# Designing a minibinder against ZapA

A tyrosine projects from a helix of the cell division protein ZapA from Thermotogae, offering a binder both an aromatic face to pack against and a hydroxyl for hydrogen bonding. Beside it lies a nonpolar patch bordered by charged side chains. Our starting binder is a helical design of 86 residues.

Target sequence: MKRPVILKLAEREFRFYTTEPEDIVETVFQQIVQTYDELEIDKSKVELEYVLTAMLVEITADLVKSRNELERMREKYSSILEQYHRSRRKIEE

Starting binder: MSRRERIGELAREIREEAGDSDPSLAFVAAFMERRAAKGDDVKTYIAALIGVVRLQDSMEEAEERGDRERLERARRLLEKLLDVLS

The two are predicted to dock like this:
């Protein structure tokens, strides 16, 4: 059964309904609030959509970088494994 | 001069011209400026795209109000920004 959870951001409350574990939700909400605070730019009288979009840029750019780094590691690992398997075939011959 | 650095310099100009009269534009310009200063090409470029959108909205707002000086200023800044992004 879905339960309500509340994100407090920019003096507003956003209600969501979820079945996700509480610790995951808390971690996500903490990261969102941290990203908002870490902008360190005056937000007075700024339309919330611009603040939210800046946050989205921060999070998404970091996500893309992490995903690309993971892919490079996977390629490196696959290359090493390929070389190992090739070497073992030569030894057994 | 790198495109990121050119965006950063233009961002400072935009922020100063926006001042207190356009807080959302000043915010976006500050975001561009800070990301350029950190050397983050990707975030700077995307922040500049948000700047384009905000400047287009500023022009629309100025036109609706009949504020010709604000319209011309926003148009000039938008043209400079689009040129740097090209």
């Amino acid at each position: 059964m879905k339960r309500p959870v509340i994100l407090k951001l920019a003096e507003r409350e956003f209600r969501f309904y979820t079945t996700e574990p509480e610790d995951i939700v808390e971690t996500v909400f903490q990261q969102i609030v941290q990203t908002y605070d870490e902008l360190e730019i005056d937000k007075s009288k700024v339309e919330l959509e611009y603040v939210l979009t800046a946050m989205l840029v921060e999070i998404t750019a970091d996500l893309v970088k992490s995903r690309n780094e993971l892919e490079r590691m996977r390629e490196k690992y696959s290359s090493i494994l390929e070389q190992y398997h090739r070497s073992r075939r030569k030894i057994e011959e | 001069m790198s495109r990121r650095e050119r965006i950063g310099e233009l961002a400072r100009e935009i922020r100063e011209e926006a001042g207190d009269s356009d807080p959302s534009l000043a915010f976006v310009a500050a975001f561009m400026e800070r990301r350029a200063a950190k050397g983050d090409d990707v975030k700077t470029y995307i922040a500049a795209l948000i700047g384009v959108v905000r400047l287009q909205d500023s022009m629309e707002e100025a036109e609706e109000r009949g504020d010709r000086e604000r319209l011309e200023r926003a148009r000039r800044l938008l043209e400079k920004l689009l040129d740097v992004l090209s």

All structures and outcomes here are computed rather than measured, so read each change in binding as a prediction.

The tyrosine is target Tyr50, and binder Ser24, Phe27, Val28, Ile50, Arg54 and Asp57 surround it. Binder helix 2 also covers target Ile41 and Ala54, while helix 3 reaches target Val57, Glu58 and Asp62. Each variant makes substitutions in the best binder so far, called the incumbent.

## The nonpolar patch and its borders

With Phe27Ala, computed binding goes down sharply. The original ring extends from helix 2 to target Ile41, Val46, Tyr50, Val51 and Ala54, spanning a loop and a helix. The variant has no reliable bound model, but a methyl group presumably leaves much of that space empty.

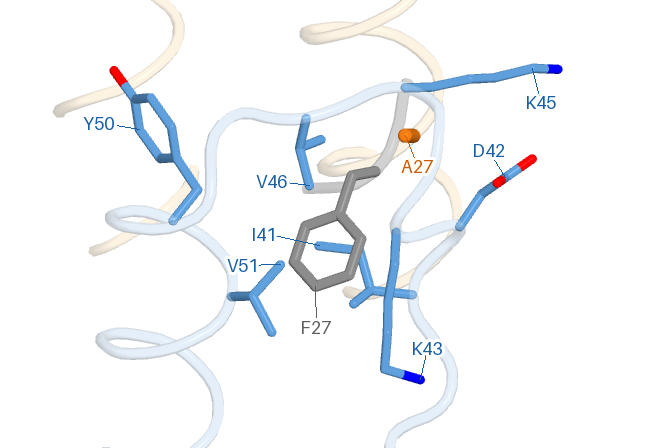
Phe27Ala near target Ile41, Val46 and Tyr50, with the old side chain gray, the new one orange and target residues blue. These views use one predicted model apiece and draw its polar contacts as dashes; only those that persist from model to model count as bonds in the text.

Ser24Ala/Asp40Gly/Arg54Asn also sends computed binding far down. In the incumbent, Ser24 hydrogen bonds to the backbone of target Glu47, loop residue Asp40 pairs with target Lys65, and Arg54 rests against target Tyr50. The hydroxyl and both charges disappear together, and with the variant's placement uncertain, we cannot say which loss matters most.

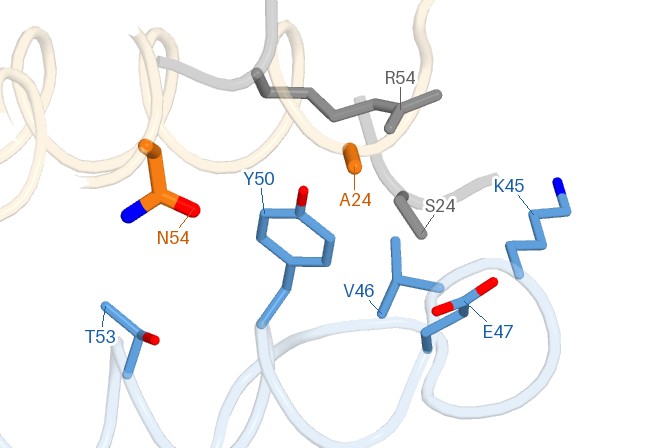
Ser24Ala and Arg54Asn beside target Glu47 and Tyr50.

Computed binding goes down steeply for Phe27Val/Arg35Asn/Asp40Ala. Valine is nonpolar but probably too short to replace the ring, and the other substitutions remove salt bridges to target Glu58 and Lys65. The earlier alanine result makes position 27 a plausible contributor, though it is not isolated here.

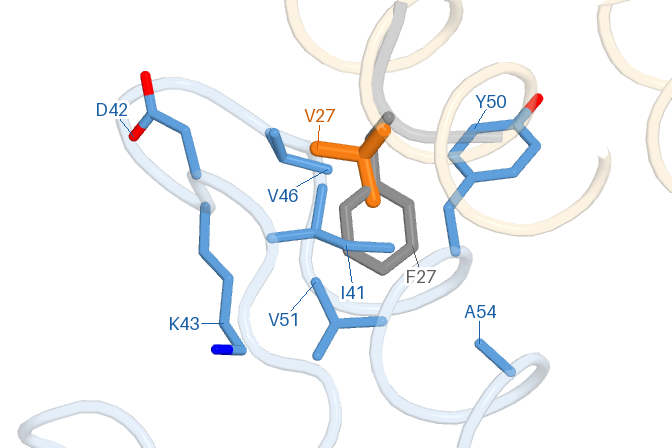
Phe27Val, laid onto the incumbent's pose, among target Ile41, Val46, Tyr50 and Ala54.

Val28Tyr/Ala30Leu/Arg54Ala takes computed binding down by a wide margin. Binder Val28 and Arg54 originally touch target Tyr50, and binder Ala30 meets target Ile41. Larger side chains on helix 2 may crowd these contacts while alanine withdraws support from the tyrosine, but no dependable complex emerges to confirm this.

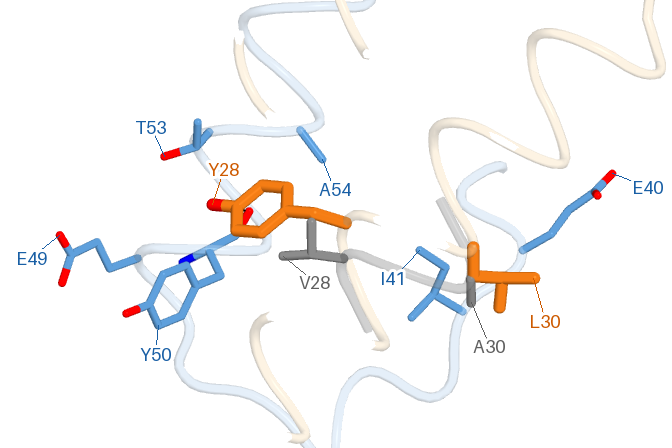
Val28Tyr and Ala30Leu with target Glu40, Ile41 and Tyr50.

## Helix 3 and the acidic edge

For Phe31Leu/Ile46Lys/Ile50Lys, computed binding goes far down. Binder Phe31 covers target Leu39, Ile41, Ala54, Val57 and Glu58. On helix 3, Ile46 meets target Val57, and Ile50 meets target Tyr50 and Thr53. The variant cannot be placed reliably, perhaps because it shrinks one nonpolar contact and puts charges, which are costly to bury, into the others.

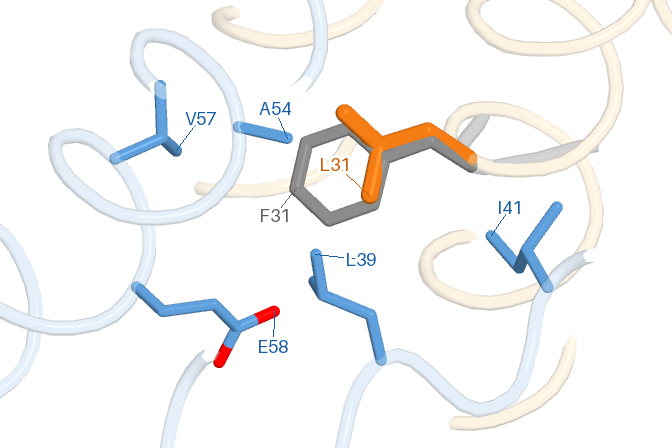
Phe31Leu, overlaid on the incumbent's pose, near target Leu39, Ala54 and Val57.

Arg35Met/Lys43His/Ile50Asp drives computed binding down heavily. In the incumbent, Arg35 and Lys43 both form salt bridges with target Glu58, and Lys43 also pairs with target Asp62. Methionine and a mostly neutral histidine should serve these acids poorly, and aspartate adds negative charge at a packing position. This is inference, since the bound arrangement is unresolved.

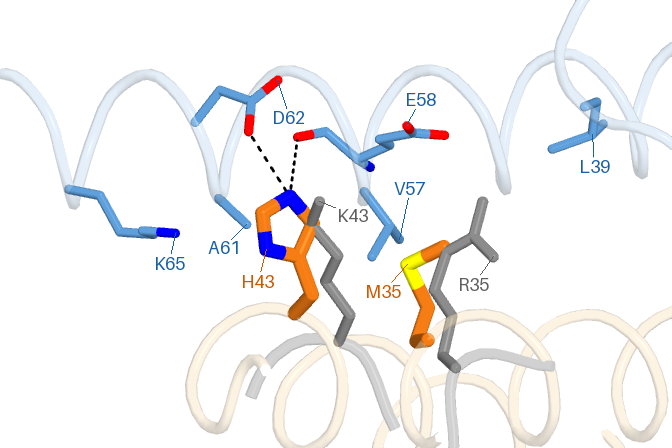
Lys43His and Arg35Met opposite target Glu58, Asp62 and Lys65.

Arg54Phe alone is enough to bring computed binding far down. Arginine at this helix 3 position lies against target Tyr50. An aromatic ring might seem a natural partner for tyrosine, yet the variant yields no trustworthy complex. Arginine's flexible reach and flat, charged tip may suit the site better.

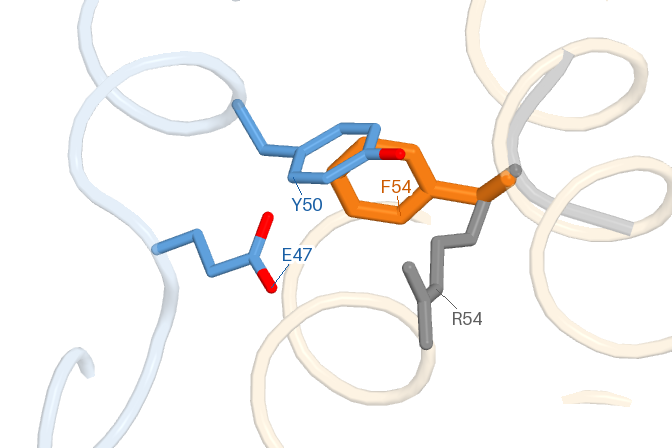
Arg54Phe, placed on the incumbent's pose, beside target Glu47 and Tyr50.

Under Ser24Glu/Arg35Tyr/Arg54Gln, computed binding again goes down greatly. Glutamate cannot donate a hydrogen bond as serine can, and it brings a like charge toward target Glu47. The arginines facing target Glu58 and Tyr50 are lost too. Any of these could explain why no clear binding mode appears.

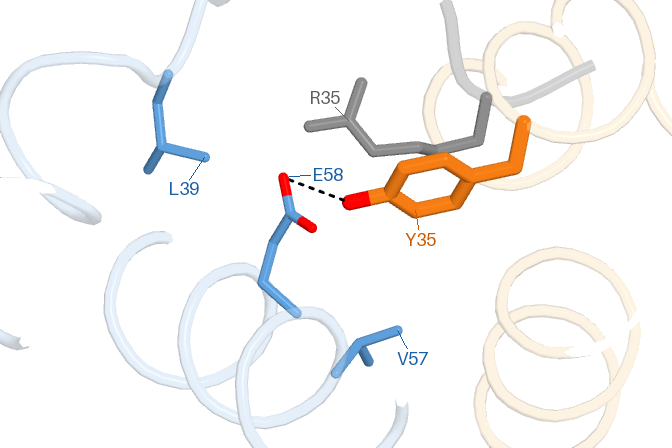
Arg35Tyr with target Leu39, Val57 and Glu58.

## Helix 2 and the target loop

With Phe31Trp, computed binding goes up, and this variant becomes the incumbent. Tryptophan keeps the packing against target Ala54 and Val57 and adds a hydrogen bond to target Glu58. Its indole NH, a donor that phenylalanine lacks, likely suits this boundary between nonpolar and acidic surface. The gain comes despite less packing by residue 31 near target Ile41, by binder Arg35 on target Glu58, and by binder Lys43 on target Val57.

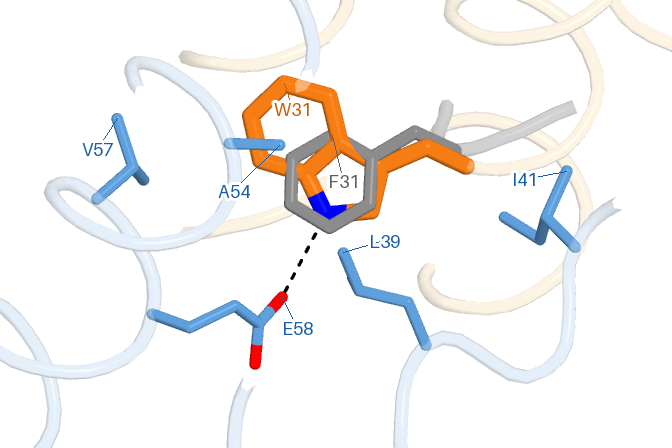
Phe31Trp among target Leu39, Ile41, Ala54, Val57 and Glu58.

Against this new incumbent, Pro23Gln/Ser24Leu/Arg54Lys pushes computed binding far down. Binder Pro23 leans on target Lys45, and Ser24 holds the backbone of target Glu47. Leucine has no polar group for that bond, and lysine keeps arginine's charge without its flat tip. The model is too uncertain to separate these effects.

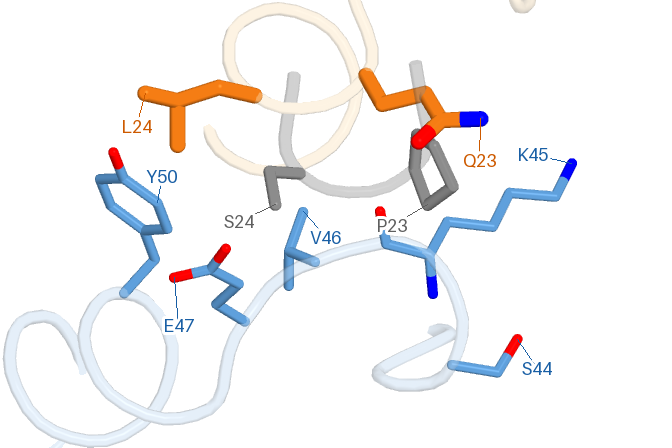
Ser24Leu and Pro23Gln near target Lys45, Glu47 and Tyr50.

Computed binding goes down markedly with Phe27Thr. In this incumbent, the ring reaches target Leu39 and Lys43 as well as its earlier partners. Threonine is small and partly polar and, like alanine, gives no convincing complex, which suggests that the pocket needs nonpolar bulk.

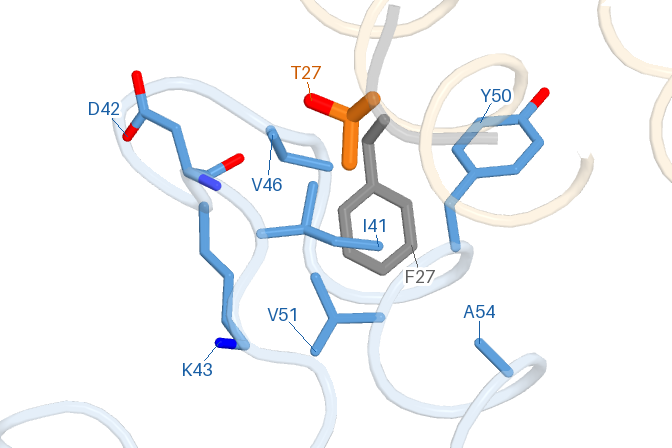
Phe27Thr, superimposed on the incumbent's pose, with target Ile41, Val46, Tyr50 and Val51.

Trp31Leu/Arg34Met/Arg54Tyr sends computed binding steeply down. Leucine cannot hydrogen bond to target Glu58, methionine cannot keep arginine's salt bridge and backbone hydrogen bond with target Glu40, and position 54 again receives a ring. No reliable placement is found, and the cost cannot be assigned to one substitution.

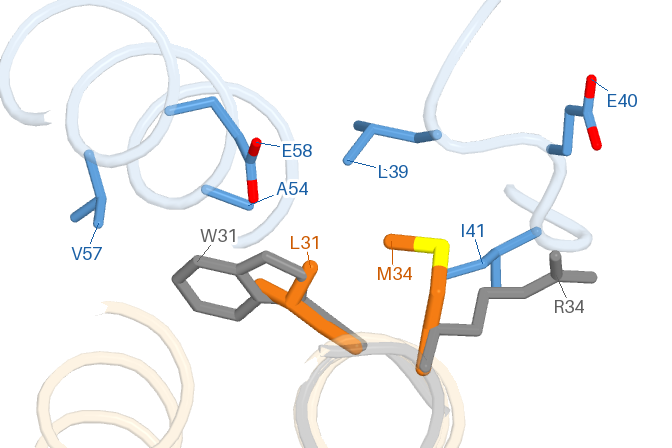
Trp31Leu and Arg34Met, laid onto the incumbent's pose, near target Glu40, Ile41 and Glu58.

For Arg34His/Arg54Lys/Asp57Glu, computed binding goes down a long way. The replaced residues contact target Glu40 and Ile41 from position 34, and target Tyr50 from positions 54 and 57. Lengthening binder Asp57 may disturb its hydrogen bond to the tyrosine while keeping a negative charge near target Glu49, though the variant's geometry is uncertain. Even conservative substitutions can be costly as a group.

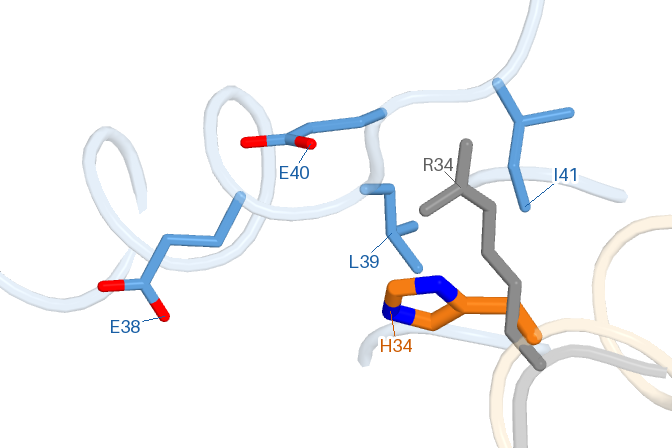
Arg34His beside target Glu38, Leu39, Glu40 and Ile41.

## Around the tyrosine

Ser24Asn/Arg34Met/Val53Ala moves computed binding up, and all three substitutions join Trp31 in the incumbent. Binder Asn24 retains the backbone hydrogen bond to target Glu47 and the contact with Tyr50, and now also packs against Glu47. Binder Met34 only grazes target Glu38, Leu39 and Glu40, so the former salt bridge is dispensable in this setting. Binder position 53 makes no lasting target contact before or after.

Elsewhere, binder Arg54 gains a hydrogen bond to target Tyr50, binder Ile50 loses contact with that ring, and binder Phe27 no longer reaches target Leu39 or Lys43. A better polar fit around the tyrosine may explain the gain, but no single substitution can take the credit.

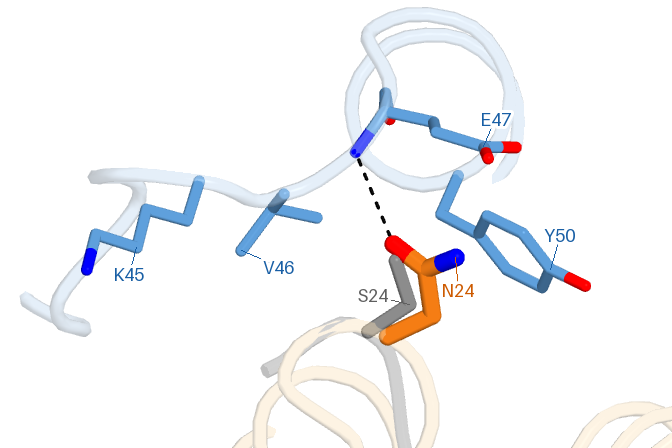
Ser24Asn with target Lys45, Val46, Glu47 and Tyr50.

Computed binding goes far down with Asn24Tyr/Lys43Arg/Arg54Lys. Binder Tyr24 still bonds to the backbone of target Glu47, and Arg43 keeps the salt bridges to target Glu58 and Asp62. New bridges even link binder Asp20 to target Lys45 and binder Lys38 to target Glu40. However, Lys54 touches target Tyr50 without hydrogen bonding, and Arg43 lacks the contact with target Ala61. These losses may contribute, but the contacts do not explain so large a drop.

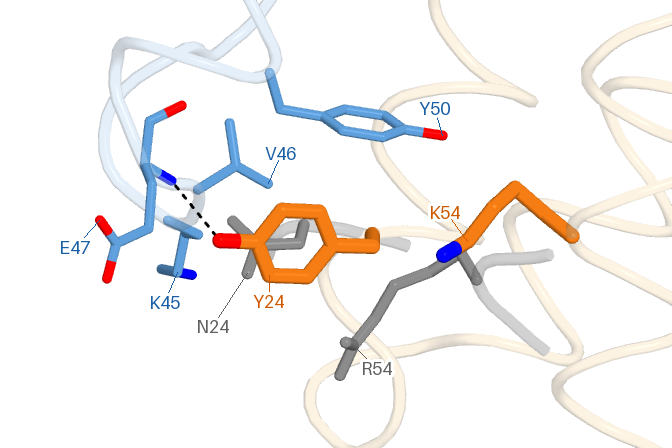
Asn24Tyr and Arg54Lys near target Val46, Glu47 and Tyr50.

With Arg54Gln, computed binding goes down, and the incumbent stays. Glutamine preserves both packing and hydrogen bonding with target Tyr50, although binder Val28 loses contact with that ring. A hydrogen bond alone therefore seems not to replace arginine, whose charge or broad tip may also matter.

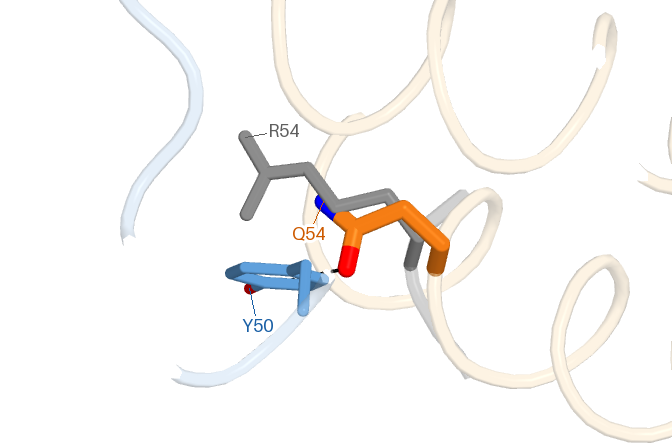
Arg54Gln beside target Tyr50.

## What the ZapA surface asks of a binder

The best design carries Ser24Asn/Phe31Trp/Arg34Met/Val53Ala. Its computed binding is far above that of the start, and its interface is predicted with confidence.

Final binder: MSRRERIGELAREIREEAGDSDPNLAFVAAWMEMRAAKGDDVKTYIAALIGVARLQDSMEEAEERGDRERLERARRLLEKLLDVLS

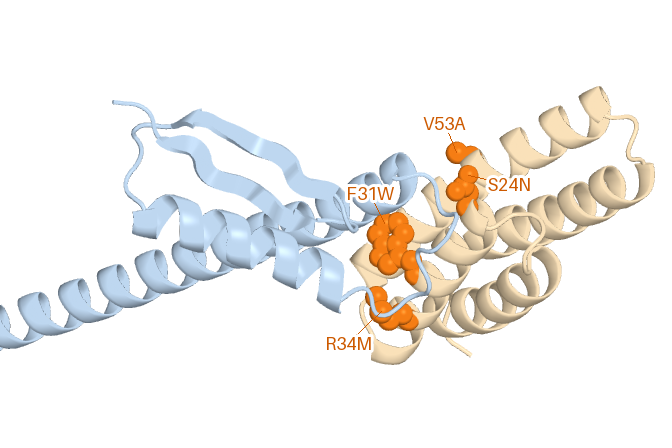
The final complex, with the target pale blue, the binder pale orange and side chains that differ from the start as orange spheres.

The predictions favor two aromatic anchors on binder helix 2: phenylalanine at 27, filling the pocket between target Ile41 and Tyr50, and tryptophan at 31, covering nonpolar surface while hydrogen bonding to target Glu58. Around the tyrosine, they favor arginine at binder position 54 and a compact polar residue at 24, such as asparagine, that reaches the backbone of target Glu47.

The best model also keeps binder Arg35 and Lys43 opposite the acidic edge, with Pro23, Val28, Ala30 and Ile46 providing nonpolar support. Evidence for these positions, as for 24, comes only from combined substitutions. Position 34 can do without a charge in the final combination.

The predictions argue most clearly against shrinking Phe27 or replacing Arg54. More tentatively, they discourage bulky residues at 24, 28 and 30, charges at 46 and 50, and removing the positive partners of target Glu58 and Asp62.